A protein surface that sets arginines and lysines beside tryptophan, tyrosine and histidine rings poses a mixed chemical problem: a binder must fit against the rings while compensating any charges that it takes out of water. The site considered here, on a HEAT repeat domain-containing protein from Actinomycetota, is of this kind, and its partner is a helical minibinder of 75 residues. Every effect described rests on how a predicted interface scores, so structures and outcomes alike are computed rather than measured.

The target sequence, possibly a single domain of the protein, is: MSPGSRVAAACERRGADVVVRACLDLLAGRESEPDVVEALGGDHARQLLAQGVPEVHAYWLRVWGARGLLYAWHAARDADVDAGLAAATADPHWRVREMVCKVVAKRVRGDVLEAVLPLRDDPVERVRRAAGRAVVRVTAAGS

The starting binder is: MSKKLKKLFKALRKLKKLKEEGKDPSEDEVYNAFEELEPDFEGKGIDYDDVSNTFQDMLPFELNGLEKFIKKALS

A model of the two together, with the target as the first chain:
Amino acid sequence: MSPGSRVAAACERRGADVVVRACLDLLAGRESEPDVVEALGGDHARQLLAQGVPEVHAYWLRVWGARGLLYAWHAARDADVDAGLAAATADPHWRVREMVCKVVAKRVRGDVLEAVLPLRDDPVERVRRAAGRAVVRVTAAGS
Amino acid sequence: MSKKLKKLFKALRKLKKLKEEGKDPSEDEVYNAFEELEPDFEGKGIDYDDVSNTFQDMLPFELNGLEKFIKKALS
């Protein structure tokens, strides 16, 4: 089952608001419900949870939290999502910063643009590319 | 088969061989080759994010299924 299909199924089971909240909790480094975590990260997430989430791998939970926001959305959470994404542009792991930029680009999050701008100078090329695409998409939508 | 697909599948087979030898190789060559396919997916009206997130999930756990997945997604 694709990531999008798993997240859609979780939204049908739990409601989109619950899934979005779970995504924000994970993105912030907080715990979330195991069934939602598994929907976001699949078999890899289930295995990671079974290991007690070793610190060297904990950033995957934050990656999956950001990824879930590509698929799950609830309009009442727009401000909370924008704040969570903006904070996560400073995440110590480059995979989290890259995924945040992809969400900002896909969802056209203009309110996150200021936080994304510095990532155009990120030490990791994949982050710079994702940030550049996000800036283009957000600014094109505002014109 | 396109040059971009041949490049990706060559990188995947190299990664698979190194893992079978008990090594822990970098996945960057595979990811870079996969990203070159973004215009091809978008040109077919396929959501690149869903394909790329599926690819990311399959790489650590379902490496043997990736060539078939990519071929099906672009067919």
């Amino acid at each position: 089952m694709s990531p999008g299909s798993r997240v859609a199924a979780a939204c049908e089971r739990r409601g989109a608001d619950v899934v979005v909240r779970a995504c924000l909790d994970l993105l912030a480094g907080r715990e979330s419900e195991p069934d939602v975590v598994e929907a976001l990260g699949g078999d890899h997430a289930r295995q990671l949870l079974a290991q007690g989430v070793p610190e060297v791998h904990a950033y995957w939970l934050r990656v999956w939290g950001a990824r879930g926001l590509l698929y799950a959305w609830h309009a009442a959470r727009d401000a909370d999502v924008d704040a969570g994404l903006a904070a996560a542009t400073a995440d110590p792991h480059w995979r989290v910063r890259e995924m945040v930029c992809k969400v900002v680009a896909k969802r056209v999050r203009g309110d996150v643009l200021e936080a994304v701008l510095p990532l155009r100078d990120d030490p990791v090329e994949r982050v710079r590319r994702a940030a550049g695409r996000a800036v283009v998409r957000v600014t094109a939508a505002g014109s | 088969m396109s040059k971009k697909l041949k490049k990706l599948f060559k990188a995947l087979r190299k990664l698979k061989k190194l893992k079978e030898e008990g090594k822990d190789p970098s996945e960057d060559e595979v990811y870079n080759a996969f990203e070159e396919l973004e215009p091809d997916f978008e040109g077919k009206g396929i959501d690149y994010d869903d394909v790329s997130n599926t690819f990311q999930d399959m790489l650590p756990f379902e490496l043997n299924g990736l060539e078939k997945f990519i071929k099906k997604a672009l067919s």

Mutations always belong to the binder, and each variant is made from and compared with the incumbent, the best design so far.

Y31E+Q56E ranks level with the starting design, which remains the incumbent. On binder helix 2, Y31 rests against target R126, while on helix 3, Q56 lies against target W60 and hydrogen-bonds to R67. Both new glutamates form salt bridges with target R95 and R126, but E56 also approaches the target's acidic E98. The new attractions may simply offset that repulsion and the lost contacts.

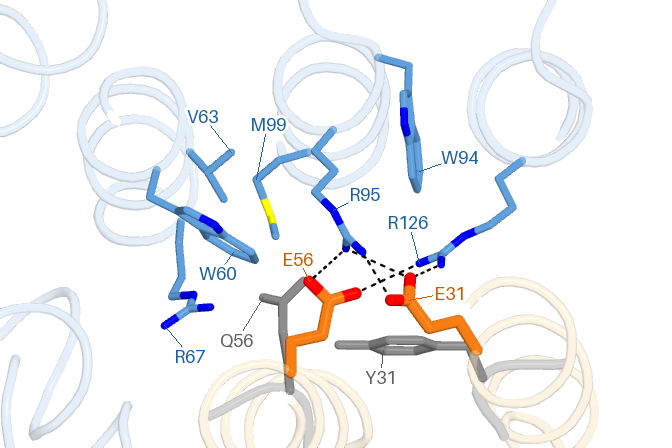
Y31E and Q56E near target W60, R67, R95 and R126, with old side chains in gray, new ones in orange and target residues in blue. Dashes in these pictures mark polar contacts in a single prediction; the description keeps to bonds found in a majority of the models.

D57T is predicted to bind far worse. On helix 3, D57 forms salt bridges with target R6 and R67, and the threonine variant cannot be placed reliably. A neutral, branched side chain is probably a poor substitute for a carboxylate between arginines.

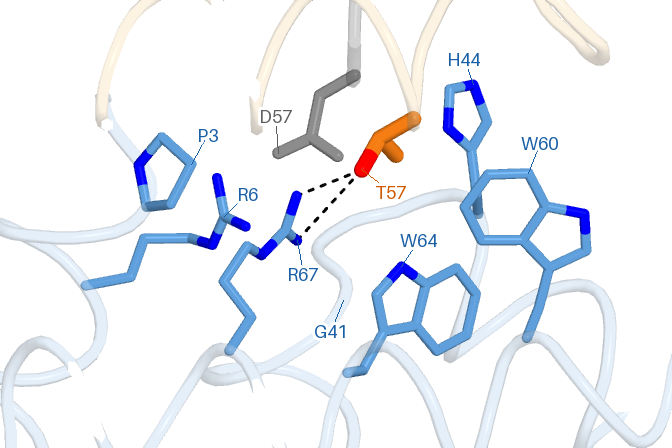
D57T beside target R6, H44, W64 and R67.

With E35D+D50P, the modelled interface deteriorates. Binder E35, on helix 2, pairs with target R126 and R129, and D50, on helix 3, hydrogen-bonds to target Y71 and the G4 backbone. The variant's binding geometry is uncertain. Aspartate has less reach, while proline lacks a polar side chain and can distort a helix, so either could be responsible.

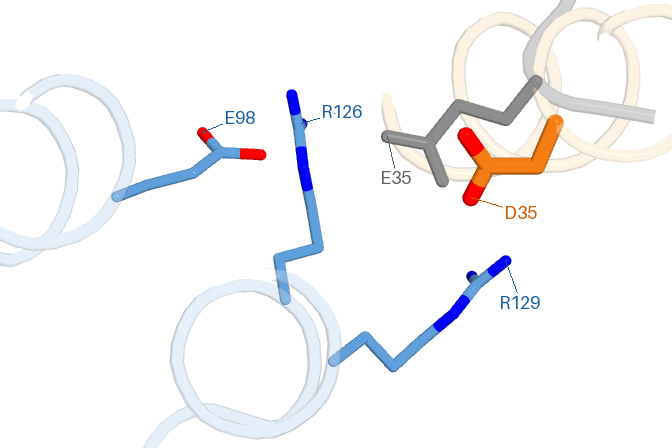
E35D, laid onto the earlier pose, near target E98, R126 and R129.

E35M+F61Y ranks far worse, with no dependable placement on the target. Methionine cannot keep the salt bridges of E35, and tyrosine adds a hydroxyl to the helix 3 ring that lies against target H44. The two effects cannot be separated.

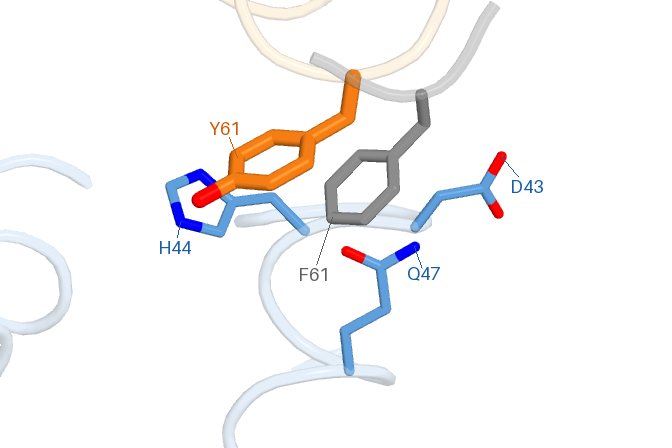
F61Y with target D43, H44 and Q47.

D57T+F61Y is far inferior by the score, and its pose is unresolved. It removes the charge facing target R6 and R67 and alters the ring beside H44. Since D57T is very damaging alone, the result says little about the tyrosine.

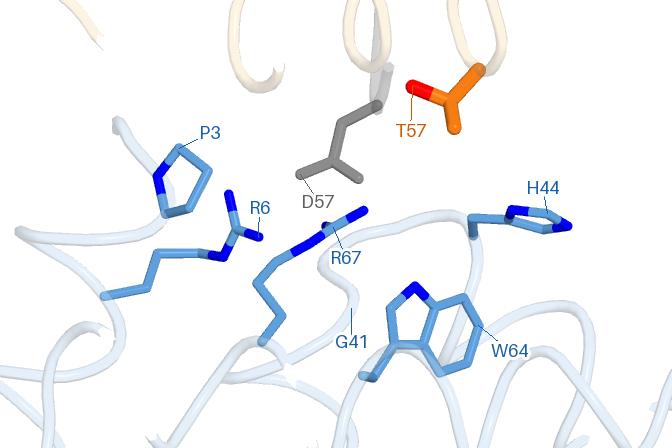
D57T, superposed on the earlier pose, among target R6, H44, W64 and R67.

Y31K+P39D is predicted to bind worse, and its contacts cannot be assigned with confidence. Both sites are on helix 2, where P39 makes no persistent contact. Replacing the ring against target R126 with a lysine plausibly introduces repulsion, although P39D might also alter the helix.

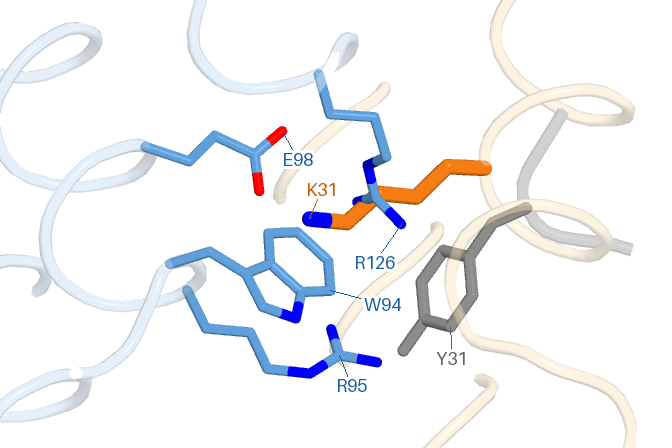
Y31K, laid onto the earlier pose, near target W94, R95, E98 and R126.

E62D ranks better and becomes the incumbent. This loop glutamate has no stable partner, and the shorter aspartate only grazes target H44. Elsewhere, binder N32 gains a hydrogen bond to target R129. The benefit may be indirect, as the local contact hardly explains it.

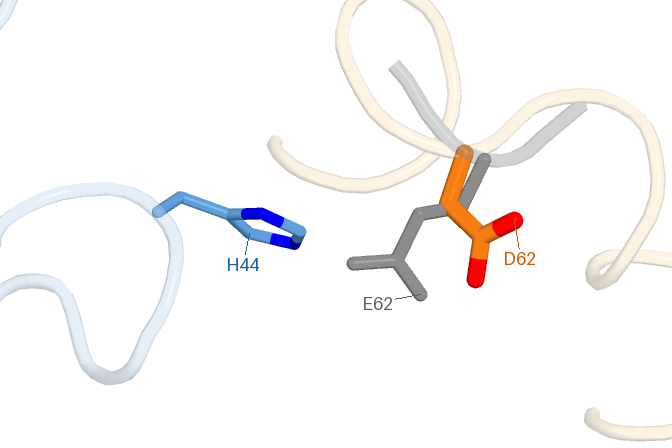
E62D beside target H44, with the old binder laid onto the new pose.

With N53S+P60A, the modelled interface improves greatly, and both helix 3 mutations are carried forward. N53 hydrogen-bonds to target R67 and Y71; the smaller serine keeps the bond to Y71 and fits against P3 and R67. Alanine, like the proline before it, touches target W60. Binder F61 now also reaches target W64, while D50 loses its packing against target S2 and P3. Removing proline may regularize the helix, and serine may ease the fit, but neither is tested alone.

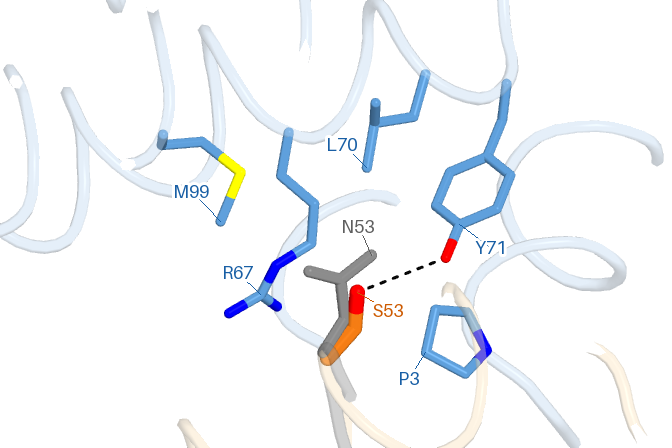
N53S among target P3, R67, L70 and Y71.

M58E+F61Y ranks far worse than this new incumbent. On helix 3, M58 has no lasting contact, whereas glutamate hydrogen-bonds to target H44. F61 nestles against target H44, W60 and W64, and tyrosine loses the W64 contact. The added polar bond may be poor compensation for disturbed aromatic packing.

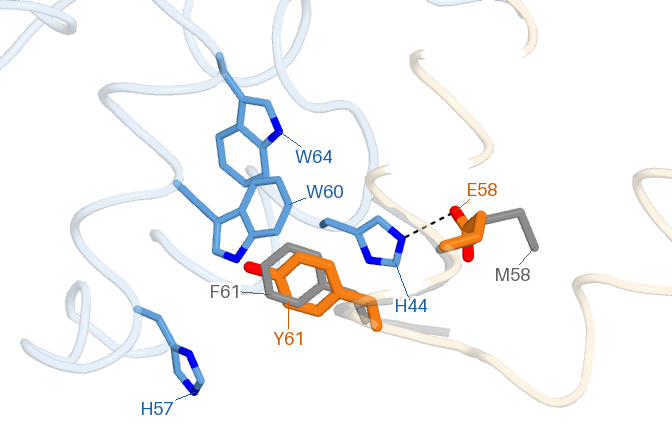
M58E and F61Y with target H44, H57, W60 and W64.

D50V+F61Y is predicted to bind far worse. Valine touches target Y71 and K106 but cannot reproduce the aspartate's hydrogen bonds to S2, G4 and Y71, and binder Y61 retains only target H44. The binder shifts, and its D49 loses a salt bridge with target K106. New bridges to target R133 and R137 apparently do not make up for losses at both ends of helix 3.

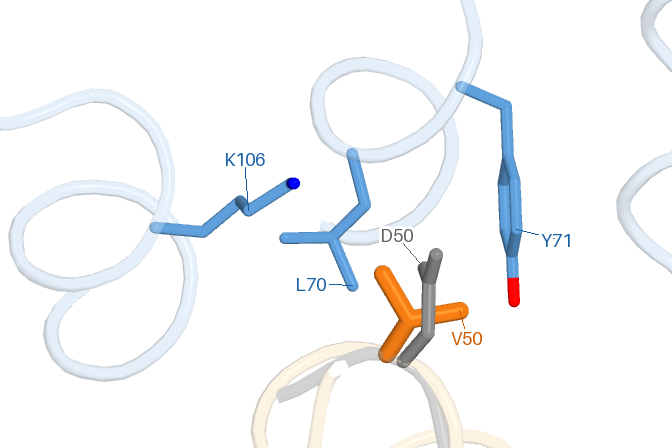
D50V near target L70, Y71 and K106, with the old binder laid onto the new pose.

F61S is far inferior by the score and yields no trustworthy pose. Serine is too small to span target H44, W60 and W64 as phenylalanine does. This single mutation suggests that the incumbent depends heavily on the ring's nonpolar surface.

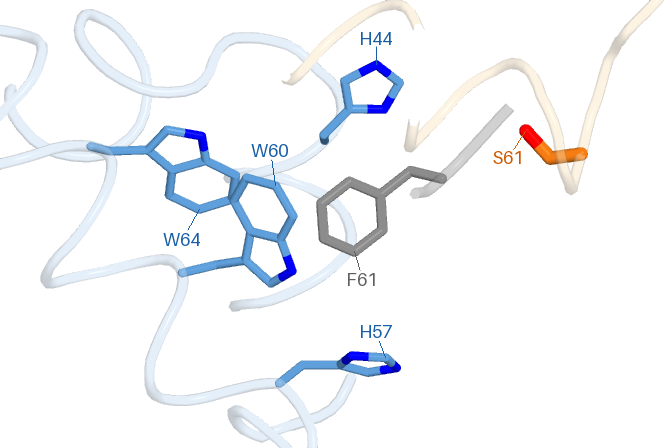
F61S, superposed on the earlier pose, among target H44, H57, W60 and W64.

Q56D leaves the ranking essentially unchanged and is not retained. The glutamine's contacts with target W60 and R67 give way to salt bridges with K102 and R126, close to the like charge of E98. Binder E35 meanwhile exchanges target R126 for R133. Gains and losses seem to cancel.

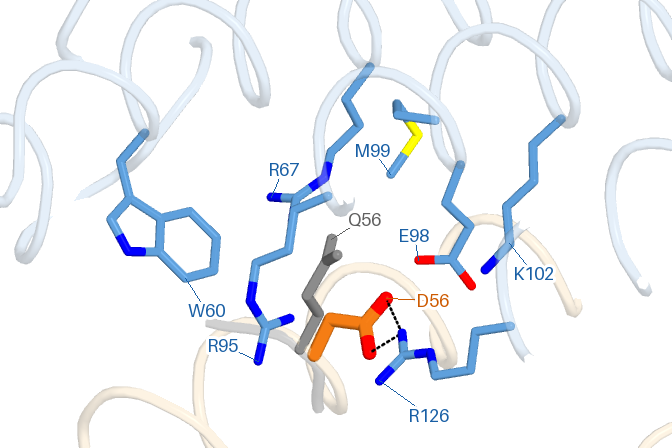
Q56D with target W60, R67, E98, K102 and R126.

With E27V+D62F, the modelled interface deteriorates sharply, and the binder's position becomes uncertain. Valine removes the helix 2 carboxylate that pairs with target R95, while phenylalanine adds bulk to the loop near target H44. Either change could account for the decline.

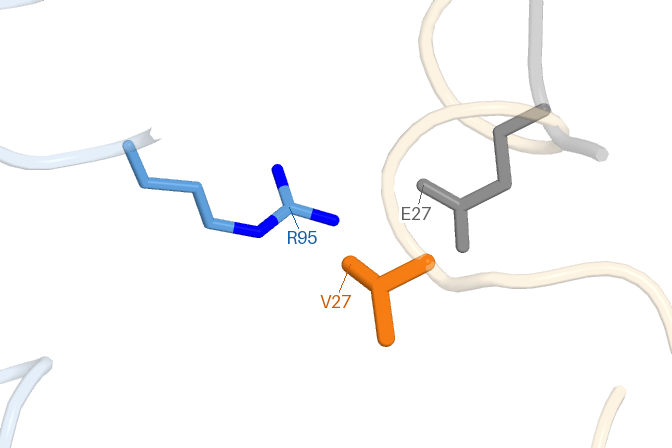
E27V, laid onto the earlier pose, beside target R95.

E27Y+F61I ranks far worse, and the binder adopts a different pose. Y27 meets target H44 and Q47 in place of the glutamate's partner R95, while I61 leaves the aromatic cluster for target D43. Losing the salt bridge and the ring together may remove what holds the original orientation.

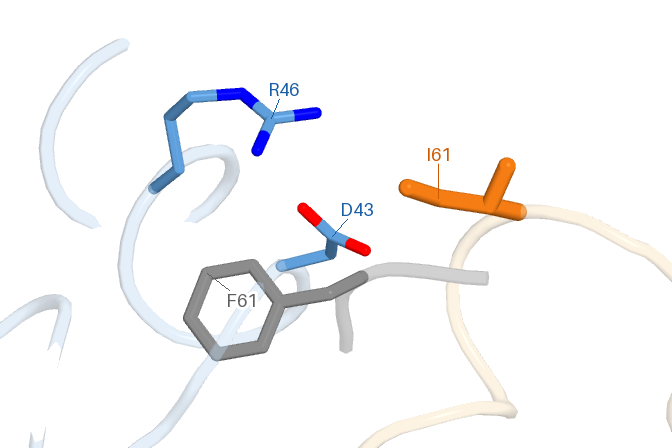
F61I near target D43 and R46, with the old binder laid onto the new pose.

D28L+D57N is predicted to bind worse. On helix 2, leucine removes a negative charge near target E125 and lies against R126. Asparagine keeps a hydrogen bond to target W64 and adds one to the G41 backbone, but reduces the R67 salt bridge to a hydrogen bond. Together with D57T, this suggests that charge matters at position 57, although the leucine may contribute.

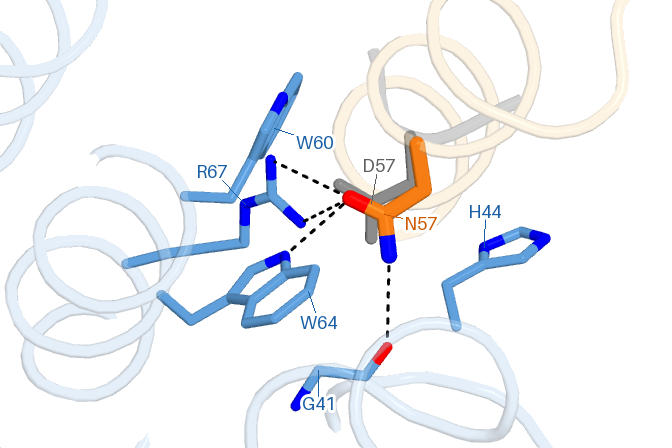
D57N among target G41, H44, W64 and R67.

Y31F+F61I is much inferior by the score. F31 still rests on target R126 but lacks the hydroxyl that bonds to R95. I61 touches target D43 and H44 and loses both tryptophans, so a branched aliphatic group seems unable to copy the ring's packing. How the loss divides between the mutations is unknown.

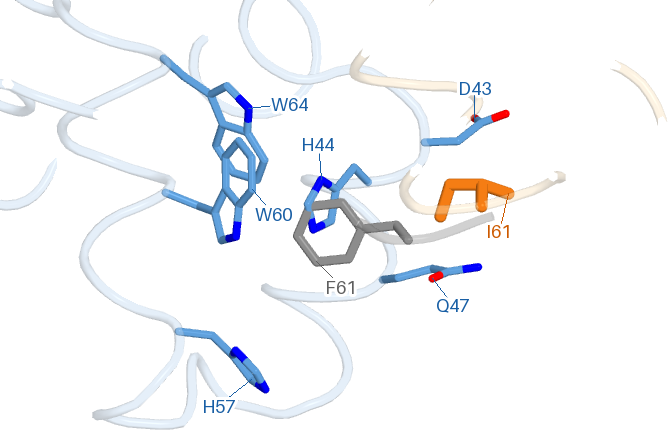
F61I with target D43, H44, W60 and W64.

D28N+V51A ranks better and takes over as the incumbent. The amide at position 28 turns a like-charge approach to target E125 into a hydrogen bond. Binder Y31 gains contact with target W94, and E35 a salt bridge with target R133. Position 51, on helix 3, makes no sustained contact before or after, so relief of repulsion is the likelier, though unproven, explanation.

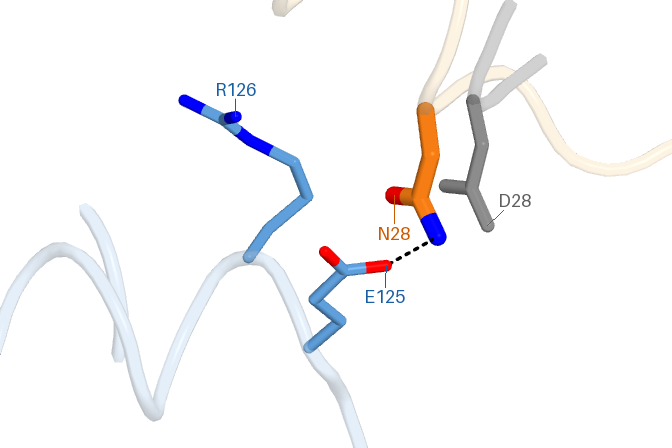
D28N beside target E125 and R126.

F61S+F69Y is predicted to bind about as well as the incumbent, which stays in place. Serine keeps target H44 but loses W60 and W64, while position 69, on helix 4, has no steady partner in either form. Binder D57 gains a hydrogen bond to target H44. These contacts do not explain why F61S is now tolerated; the changed background or F69Y may compensate.

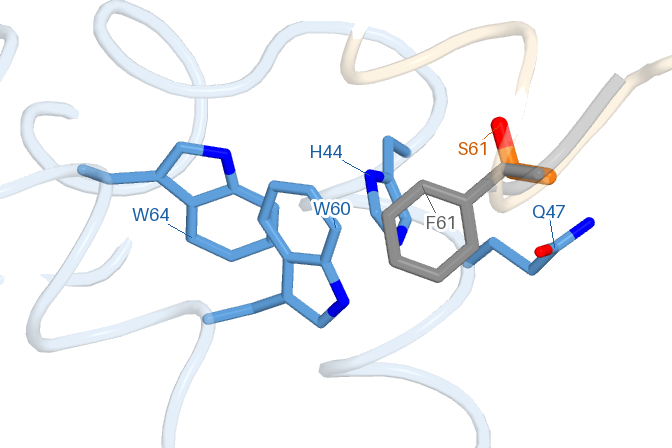
F61S near target H44, Q47, W60 and W64.

With D47S+Q56D, the modelled interface improves, and both mutations are kept. Loop residue D47 only brushes target Y71, and serine has no regular contact. D56 trades the glutamine's contacts with target W60 and R67 for salt bridges to R95 and R126, despite nearby E98. Because Q56D alone is neutral in an earlier incumbent, the gain may depend on D47S or on the intervening mutations.

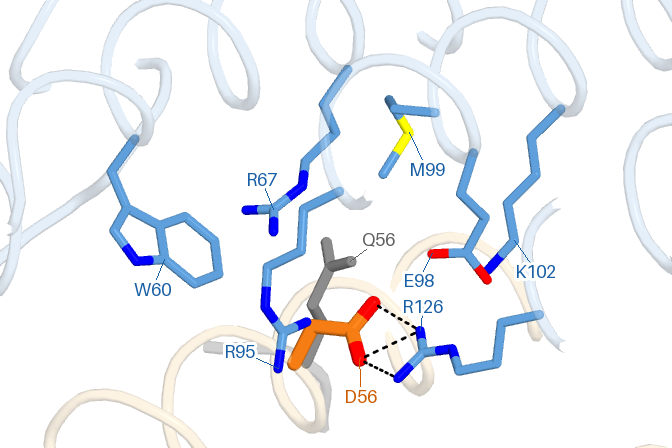
Q56D among target W60, R67, R95, E98 and R126.

The best design overall is therefore D28N+D47S+V51A+N53S+Q56D+P60A+E62D, which ranks far better than the start and has a confidently predicted interface.

Its sequence is: MSKKLKKLFKALRKLKKLKEEGKDPSENEVYNAFEELEPDFEGKGISYDDASSTFDDMLAFDLNGLEKFIKKALS

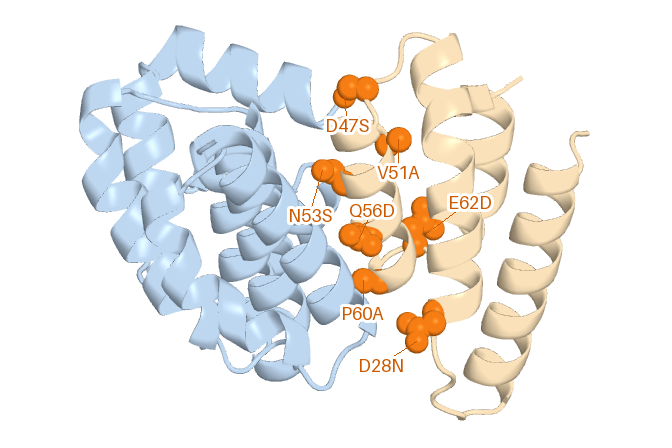
The final complex, with the target in pale blue, the binder in pale orange and the side chains that differ from the start as orange spheres.

The predictions favor a binder whose helix 3 combines acidic groups with close packing. Binder D57 pairs with target R67, D50 hydrogen-bonds to target S2, G4 and Y71, and D49 meets target K106. Position 56 accepts either glutamine or an acid facing target R126. A small polar residue at 53 and alanine in place of proline at 60 are favored as a pair. Phenylalanine is the best-supported choice at 61, against target H44, H57, W60 and W64, although one variant tolerates serine.

Along helix 2, the favored side chains match the local charge: glutamates at 27 and 35 for target R95, R129 and R133, tyrosine at 31 against target R126, and a neutral amide at 28 beside target E125. The predictions argue most directly against losing the carboxylate at 57. They also disfavor removing the acids at 27, 35 and 50, placing lysine at 31, and using tyrosine or isoleucine at 61, though these cautions all rest on paired mutations.